# Mutating a minibinder against a cupin domain protein

The target is an (S)-ureidoglycine aminohydrolase cupin domain-containing protein from Alphaproteobacteria, and the sequence used here may be a single domain of it. The site consists mostly of beta strands, with some adjoining loops, and it mixes hydrophobic, polar and charged side chains.

Target sequence: MVGEPKHRTWNVEDDGEGTYAGLWESTPGEWRIEYDEWEFCHIISGEGTVTHDDGTTLRYGPGDAFVLRPGFRGTWRVDLTTRKHYVIRT

Starting minibinder, 66 residues long: SNSFFIFLKGFTKEAWNSFSESEKKFYVKAVMAESEEDFEEFAEQMKENDEELYEAFMEVYEEVKQ

A model of the two together, with the target as the first chain:
């Protein structure tokens, strides 16, 4: 991992059946992500890059949205503090 | 077609329509946790991009607001 990103999550909602939604924020840094769940991400502010182990890369900025599907393995890099809205389906 | 990424150009009708009813309510509640100014900006951008989506979102908003 690169840097010391600080992650915050707040206002988490769940239905007791594995569905979650909320807000997430991270300061700059880079870390490995391994998803066994489905997650919708809508970027509110910030800039960064999500890279899959196969080399496929997503550069995001404010307003961008994307889904990470079960089985995703790669890295998340935050260049400017990122805030997002999310829905997680387990 | 089996991509681990799905790229969307902003919050779209396709994303919204992929949500279950529960997920729609939860997502609206998450957006409501923003400051009033940030919520209003989010909603205005949605309306400018897709008024039908905005109306659907706001219908759920009125339901959960109560």
């Amino acid at each position: 991992m690169v840097g010391e990103p600080k992650h915050r999550t707040w206002n988490v909602e769940d239905d007791g059946e594995g569905t979650y939604a909320g807000l997430w924020e991270s300061t700059p840094g880079e870390w490995r992500i391994e998803y066994d769940e489905w997650e919708f991400c809508h970027i509110i502010s910030g800039e960064g890059t999500v890279t899959h182990d196969d080399g496929t890369t997503l550069r995001y900025g404010p307003g961008d949205a994307f889904v990470l599907r079960p089985g995703f393995r790669g890295t998340w890099r935050v260049d400017l503090t990122t805030r997002k809205h999310y829905v997680i389906r387990t | 077609s089996n991509s681990f990424f799905i790229f969307l150009k902003g919050f779209t009708k396709e994303a919204w329509n992929s949500f279950s009813e529960s997920e729609k309510k939860f997502y609206v509640k998450a957006v409501m946790a923003e400051s009033e100014e940030d919520f209003e900006e989010f909603a205005e951008q949605m309306k400018e991009n897709d008024e039908e989506l905005y109306e659907a979102f706001m219908e759920v908003y009125e339901e959960v607001k109560q």

All structures and binding effects here are computed predictions, so experiments could tell a different story. Each mutant is made from the running best and compared with it, and mutations are always in the binder.

## Asparagine 2 to tyrosine, phenylalanine 19 to tyrosine, glutamate 23 to lysine, glutamate 34 to aspartate

With these four mutations together, computed binding goes down. Position 23 is in the binder's second helix and the others are in loops. Neither the starting design nor this mutant has a reliable placement on the target, so contacts cannot explain the loss. The starting design remains the running best.

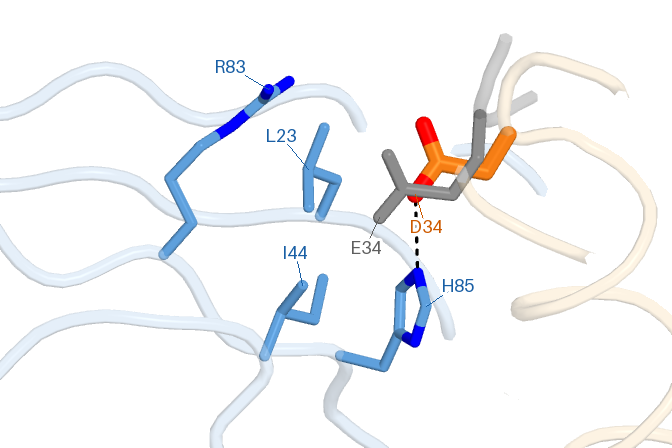
Glutamate 34 to aspartate, with the old side chain in gray, the new one in orange, and target Leu23, Ile44, Arg83 and His85 in blue. The close-ups each come from a single predicted structure, whose polar contacts are dashed; the text follows the consensus of the predictions, so the two can differ.

## Phenylalanine 42 to tyrosine

Changing phenylalanine 42 to tyrosine, in the third helix, gives a predicted gain and a new running best. The binder now has a defined placement, in which its Tyr42 lies against target His42, Ile44 and His85 and hydrogen bonds to that His42. The added hydroxyl may help settle the helix by giving the histidine a polar partner.

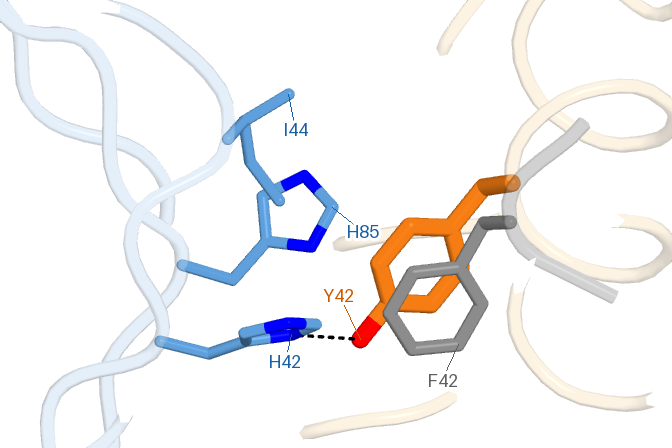
Phenylalanine 42 to tyrosine, beside target His42, Ile44 and His85.

## Phenylalanine 26 to isoleucine

Mutating phenylalanine 26 to isoleucine makes the modelled interaction stronger, and the mutation is kept. From the second helix, the phenylalanine touches target Glu13, Asp14, Asp15 and Thr19. Isoleucine trades Asp14 for the target's strand residues Tyr20 and Ala21, and binder Ser22 gains a hydrogen bond to target Asp15. Although binder Phe19, Glu23 and Tyr27 lose some packing, the smaller, branched side chain probably seats the helix better.

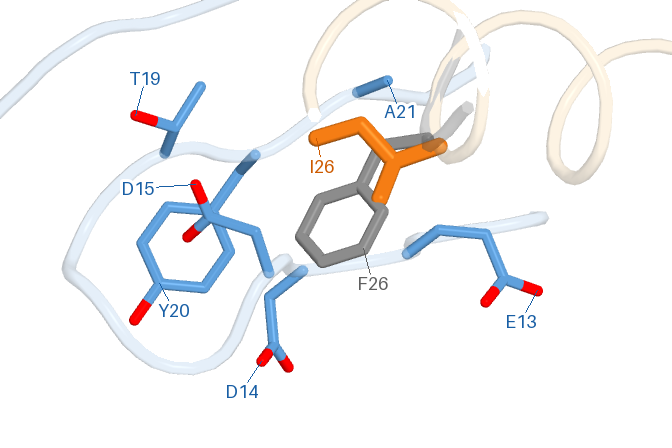
Phenylalanine 26 to isoleucine, among target Glu13, Asp14, Asp15, Thr19, Tyr20 and Ala21.

## Glutamate 23 to lysine

Glutamate 23 to lysine, on its own, brings a large predicted loss and is dropped. The glutamate rests against target Thr19 and forms a salt bridge with target Arg89. Lysine instead lies along target Trp38, Val87 and Arg89. The likely cost is that an attractive charge pair gives way to neighboring positive charges.

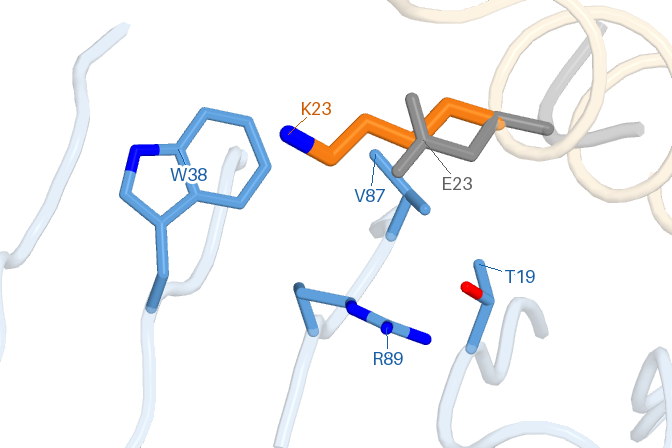
Glutamate 23 to lysine, near target Thr19, Trp38, Val87 and Arg89.

## Leucine 8 to tyrosine, phenylalanine 19 to tyrosine, glutamate 23 to glutamine, glutamate 34 to histidine

Computed binding falls steeply with this set, and the running best stands. Beforehand, binder Leu8 touches target Phe40 and Ala65, binder Phe19 covers target Phe40 and Val87, binder Glu23 pairs with target Arg89, and binder Glu34 meets target Leu23. The mutant cannot be placed with any certainty. Disturbed hydrophobic packing and the missing charge at position 23 are plausible causes, but no single mutation can be blamed.

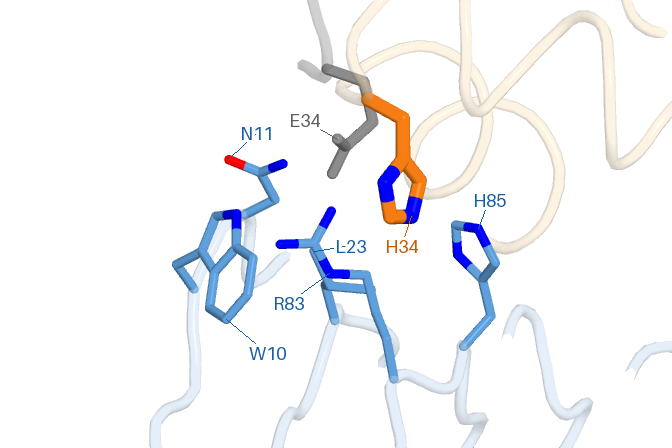
Glutamate 34 to histidine, with target Trp10, Asn11, Leu23, Arg83 and His85.

## Glutamine 45 to lysine

With glutamine 45 changed to lysine in the third helix, computed binding goes up, making this the running best. The glutamine only grazes target Gly63, and the lysine has no lasting contact with the target. Binder Glu34 does come to rest on target His85, but the contacts at position 45 do not explain the gain.

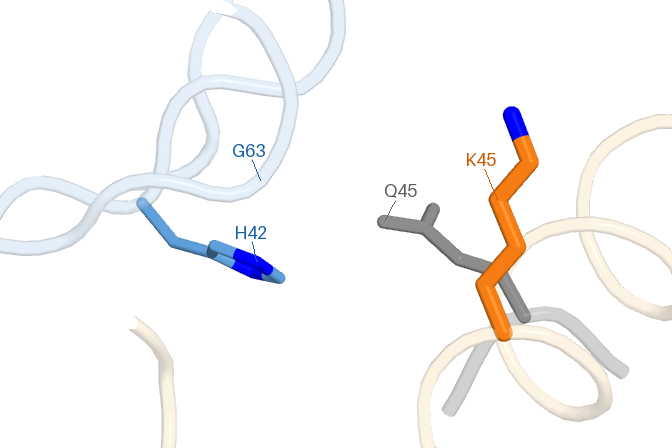
Glutamine 45 to lysine, with target His42 and Gly63.

## Phenylalanine 4 to tyrosine

Phenylalanine 4 to tyrosine leaves computed binding about level, so this mutant is not adopted. In this loop, either ring sits against target His52, Gly71 and Phe72, with a backbone hydrogen bond to target Arg69. The tyrosine loses touch with target Pro70, and binder Ser3 loses its hydrogen bond to target Arg69. The hydroxyl finds no partner and seems to be simply tolerated.

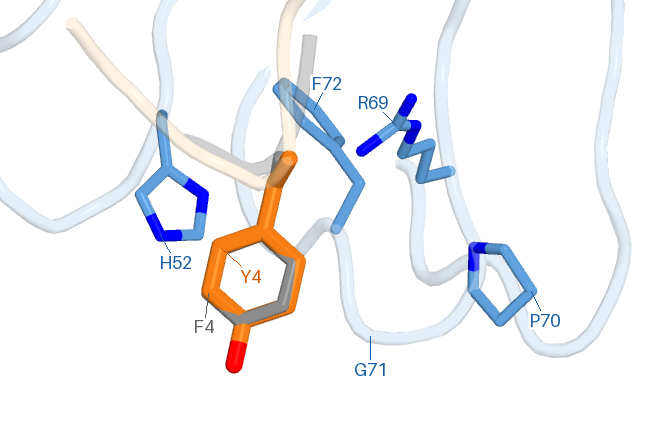
Phenylalanine 4 to tyrosine, beside target His52, Arg69, Pro70, Gly71 and Phe72.

## Tyrosine 27 to histidine, alanine 33 to asparagine

The modelled interaction gets much weaker with these two mutations in the second helix, and both are discarded. Binder Tyr27 spans target Phe40, His85, Tyr86 and Val87, of which histidine reaches only Val87. Binder Asn33 keeps the alanine's contact with target Asn11 and adds hydrogen bonds to it and to target Glu13. The new polar contacts may fail to repay the lost aromatic packing, though neither mutation is tested alone.

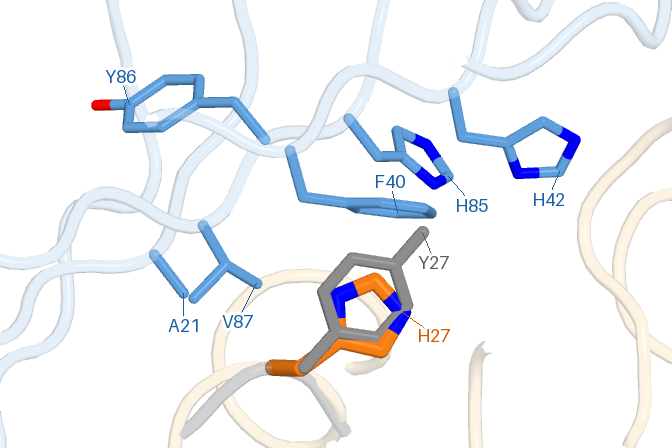
Tyrosine 27 to histidine, with target Phe40, His85, Tyr86 and Val87.

## Serine 3 to glutamate, phenylalanine 4 to tyrosine, isoleucine 6 to valine, alanine 15 to valine

This combination yields a predicted gain, and all four mutations are carried forward. In the binder's first helix, Val15 settles against target Phe40, which alanine hardly reaches. In its strand, Val6 keeps the backbone hydrogen bond to target Val67 but loses the isoleucine's packing there. Binder Glu3 only brushes target Arg69, to which the serine hydrogen bonds through the backbone, while binder Asn2 gains a hydrogen bond to target Asp54.

Binder Tyr4 sits as it does in the single mutant, where it is neutral. Better coverage of target Phe40 is an appealing explanation, but the credit belongs to the group.

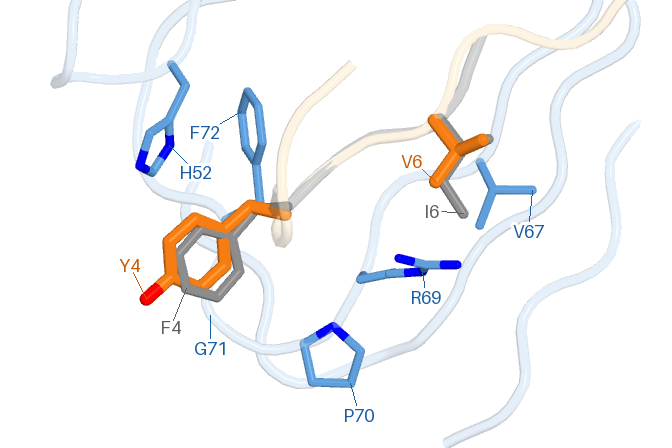
Phenylalanine 4 to tyrosine and isoleucine 6 to valine, with target His52, Val67, Arg69 and Phe72.

## Phenylalanine 7 to tyrosine

Changing phenylalanine 7 to tyrosine makes little difference to the modelled interaction, and phenylalanine stays. Both rings extend from the binder's strand onto target Leu58 and Asp64, and tyrosine adds a hydrogen bond to that aspartate. The bond may do no more than replace those that both groups would make with water.

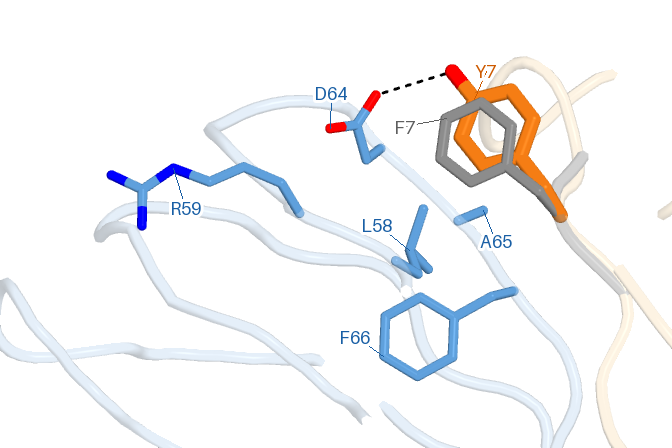
Phenylalanine 7 to tyrosine, near target Leu58, Arg59, Asp64, Ala65 and Phe66.

## Phenylalanine 19 to leucine

Phenylalanine 19 to leucine sends computed binding down and is rejected. From its loop, the phenylalanine lies over target Phe40 and Val87, whereas leucine merely skims target Trp38 and Arg89. Leucine is hydrophobic too, but apparently lacks the reach and flat face to cover this patch.

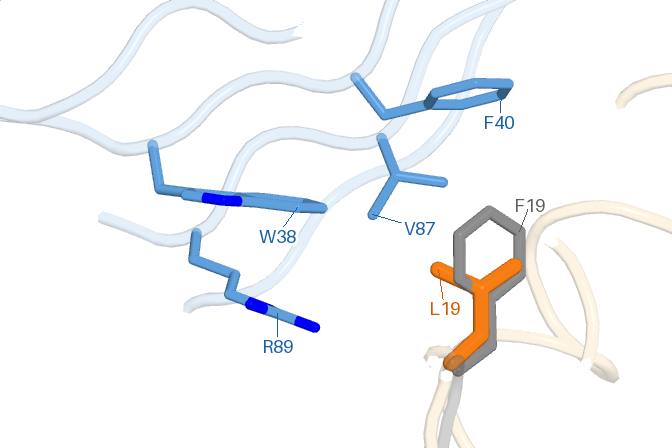
Phenylalanine 19 to leucine, with target Trp38, Phe40, Val87 and Arg89.

## Valine 31 to tyrosine

For valine 31 to tyrosine, in the second helix, there is no clear predicted gain or loss, and valine is retained. Both side chains touch target His85. The tyrosine also hydrogen bonds to target His42, but binder Tyr42 loses its bond and packing with that same histidine. This looks like one tyrosine taking over the other's job.

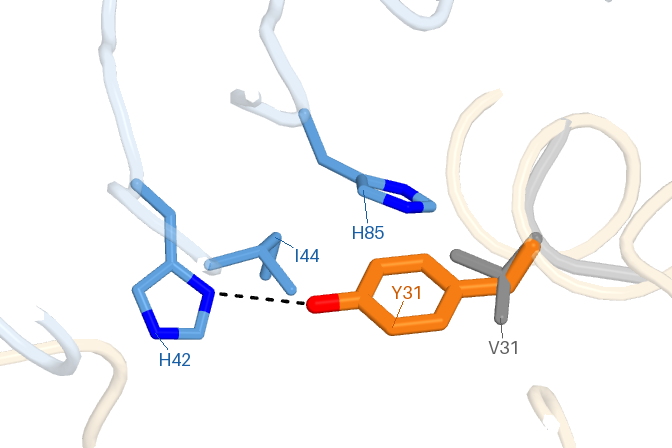
Valine 31 to tyrosine, beside target His42, Ile44 and His85.

## Glutamate 23 to tyrosine

Mutating glutamate 23 to tyrosine weakens the modelled interaction greatly, so the glutamate remains. In the running best it touches target Thr19 and Val87 and pairs with target Arg89, while the mutant has no dependable placement. Lysine and tyrosine both remove the negative charge, which suggests that the salt bridge matters.

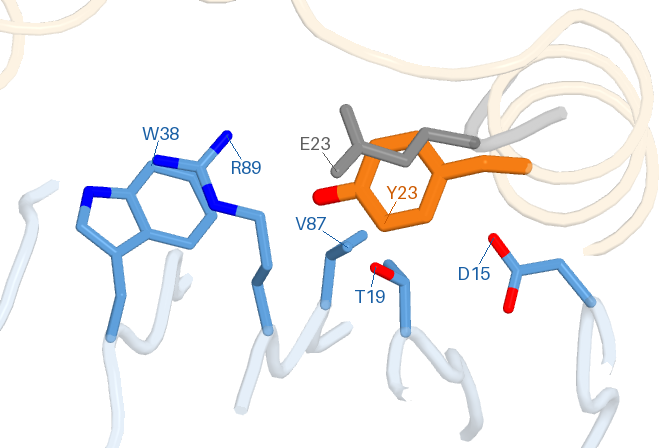
Glutamate 23 to tyrosine, with target Asp15, Thr19, Trp38, Val87 and Arg89.

## Phenylalanine 19 to tyrosine

Taken alone, phenylalanine 19 to tyrosine causes a large predicted loss and is not kept. The phenylalanine covers target Phe40 and Val87, yet with one added hydroxyl the binder no longer docks convincingly. That group may be crowded, or buried without a polar partner. The mutation could also have contributed to the losses of both earlier combinations containing it.

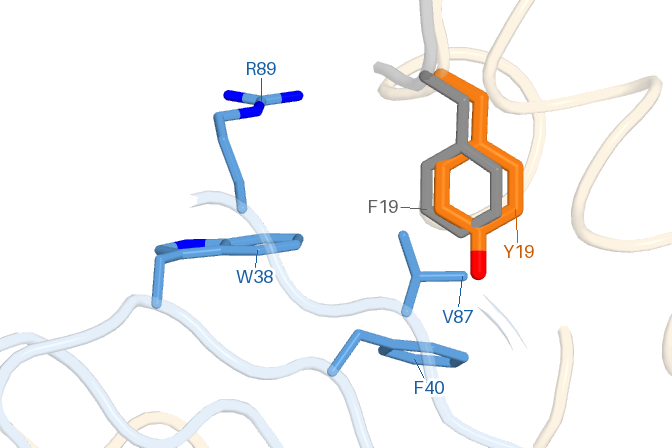
Phenylalanine 19 to tyrosine, with target Trp38, Phe40, Val87 and Arg89.

## Phenylalanine 11 to tyrosine

When phenylalanine 11 becomes tyrosine, computed binding goes down and the running best is unchanged. Either loop side chain rests on target Phe40 and His42. Elsewhere, binder Asn2 loses a hydrogen bond to target Thr56, while binder Phe19 and Glu34 gain contacts. These shifts give no clear explanation, though the hydroxyl may be poorly suited to the surroundings of target Phe40.

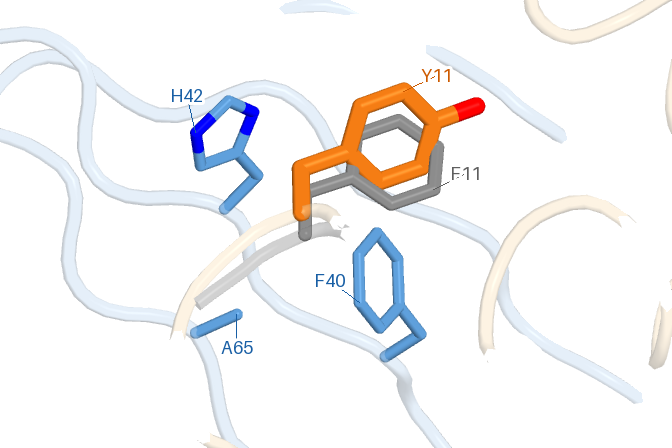
Phenylalanine 11 to tyrosine, near target Phe40, His42 and Ala65.

## Glutamate 34 to glutamine, tyrosine 42 to phenylalanine

Together these mutations strengthen the modelled interaction, and the mutant becomes the running best. Binder Glu34 hydrogen bonds to target Asn11, whereas glutamine bonds to target His85 and leans on target Leu23. The restored binder Phe42 gives up target His42 but stays against target Ile44 and His85. In addition, binder Asp38 gains a salt bridge with target Arg83, and binder Leu8 reaches target Val67.

The hydroxyl at position 42, helpful in the starting design, is therefore dispensable in this setting. The rearranged polar contacts may compensate for it, but the two mutations' effects cannot be separated.

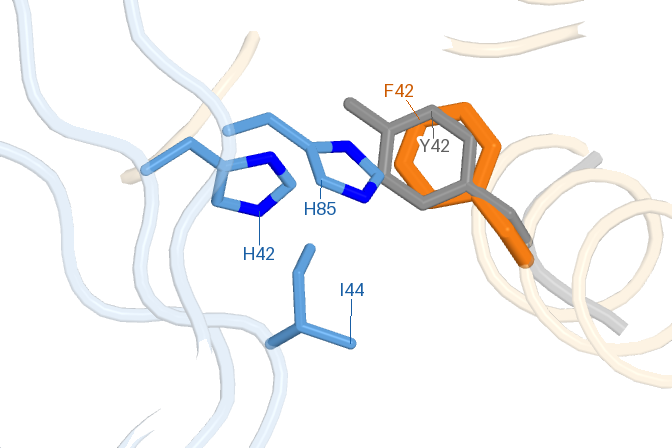
Tyrosine 42 to phenylalanine, beside target His42, Ile44 and His85.

## Phenylalanine 5 to arginine

Phenylalanine 5 to arginine gives a predicted loss and is set aside. On the binder's strand, the ring nestles among target Val50, Thr56, Thr57, Leu58, Phe66, Leu68 and Phe72. Arginine hydrogen bonds to target Thr56 and the backbone of target Val50, but loses packing against both and against target Phe66. Those bonds probably cannot offset putting a charge in a largely hydrophobic pocket.

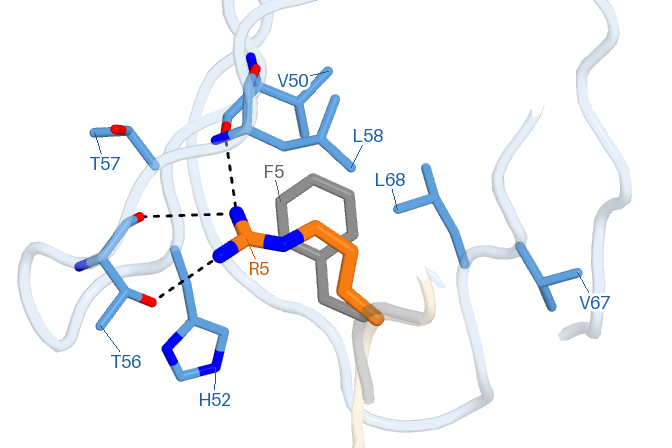
Phenylalanine 5 to arginine, among target Val50, Thr56, Thr57, Leu58 and Leu68.

## Phenylalanine 5 to methionine

With phenylalanine 5 changed to methionine, computed binding holds roughly steady, and the running best keeps its phenylalanine. Methionine still touches target Val50, Thr56, Leu58 and Phe72, though not Thr57, Phe66 or Leu68. Set beside the arginine mutant, this suggests that the pocket cares more about hydrophobic bulk than about an aromatic ring.

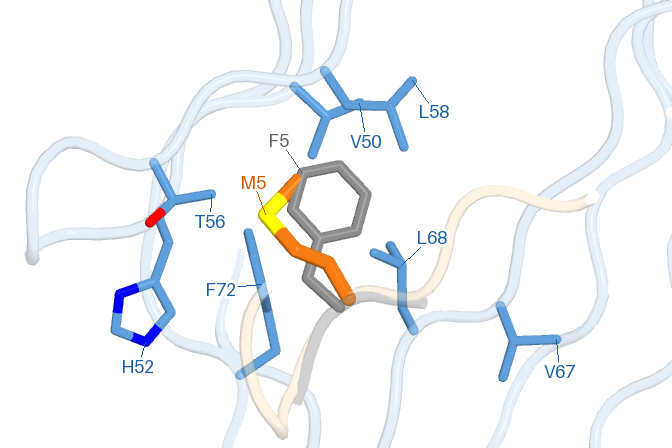
Phenylalanine 5 to methionine, among target Val50, Thr56, Leu58, Leu68 and Phe72.

## The final design

The overall best is the mutant that introduces glutamine 34 and restores phenylalanine 42. It also carries serine 3 to glutamate, phenylalanine 4 to tyrosine, isoleucine 6 to valine, alanine 15 to valine, phenylalanine 26 to isoleucine and glutamine 45 to lysine. Its computed binding is far above that of the start, and its interface is predicted with confidence.

Final sequence: SNEYFVFLKGFTKEVWNSFSESEKKIYVKAVMAQSEEDFEEFAEKMKENDEELYEAFMEVYEEVKQ

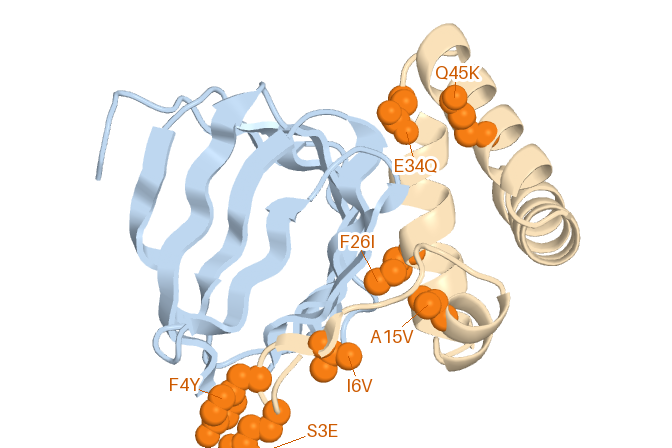
The final complex, with the target in pale blue, the binder in pale orange, and side chains that differ from the start as orange spheres.

## What this target wants from a binder

The predictions favor an extended segment in which binder residues 4, 6 and 8 make backbone hydrogen bonds to target Arg69, Val67 and Ala65. Within it, position 5 suits a large hydrophobic side chain, either phenylalanine or methionine, while positions 4 and 7 accept phenylalanine or tyrosine.

Around target Phe40, they favor nonpolar cover from binder Leu8, Phe11, Val15 and especially Phe19. Along the second helix, they favor glutamate at 23 to pair with target Arg89, isoleucine at 26 against target Thr19 to Ala21, and probably a large aromatic at 27 over target His85 and Val87. Target His85 is also well served by binder Gln34 and Phe42 in combination, with binder Asp38 paired to target Arg83.

The changes predicted to hurt are lysine or tyrosine at 23, leucine or tyrosine at 19, tyrosine at 11 and arginine at 5. An extra hydrogen bond is no guarantee of a predicted gain, particularly when it costs hydrophobic packing or displaces an existing bond.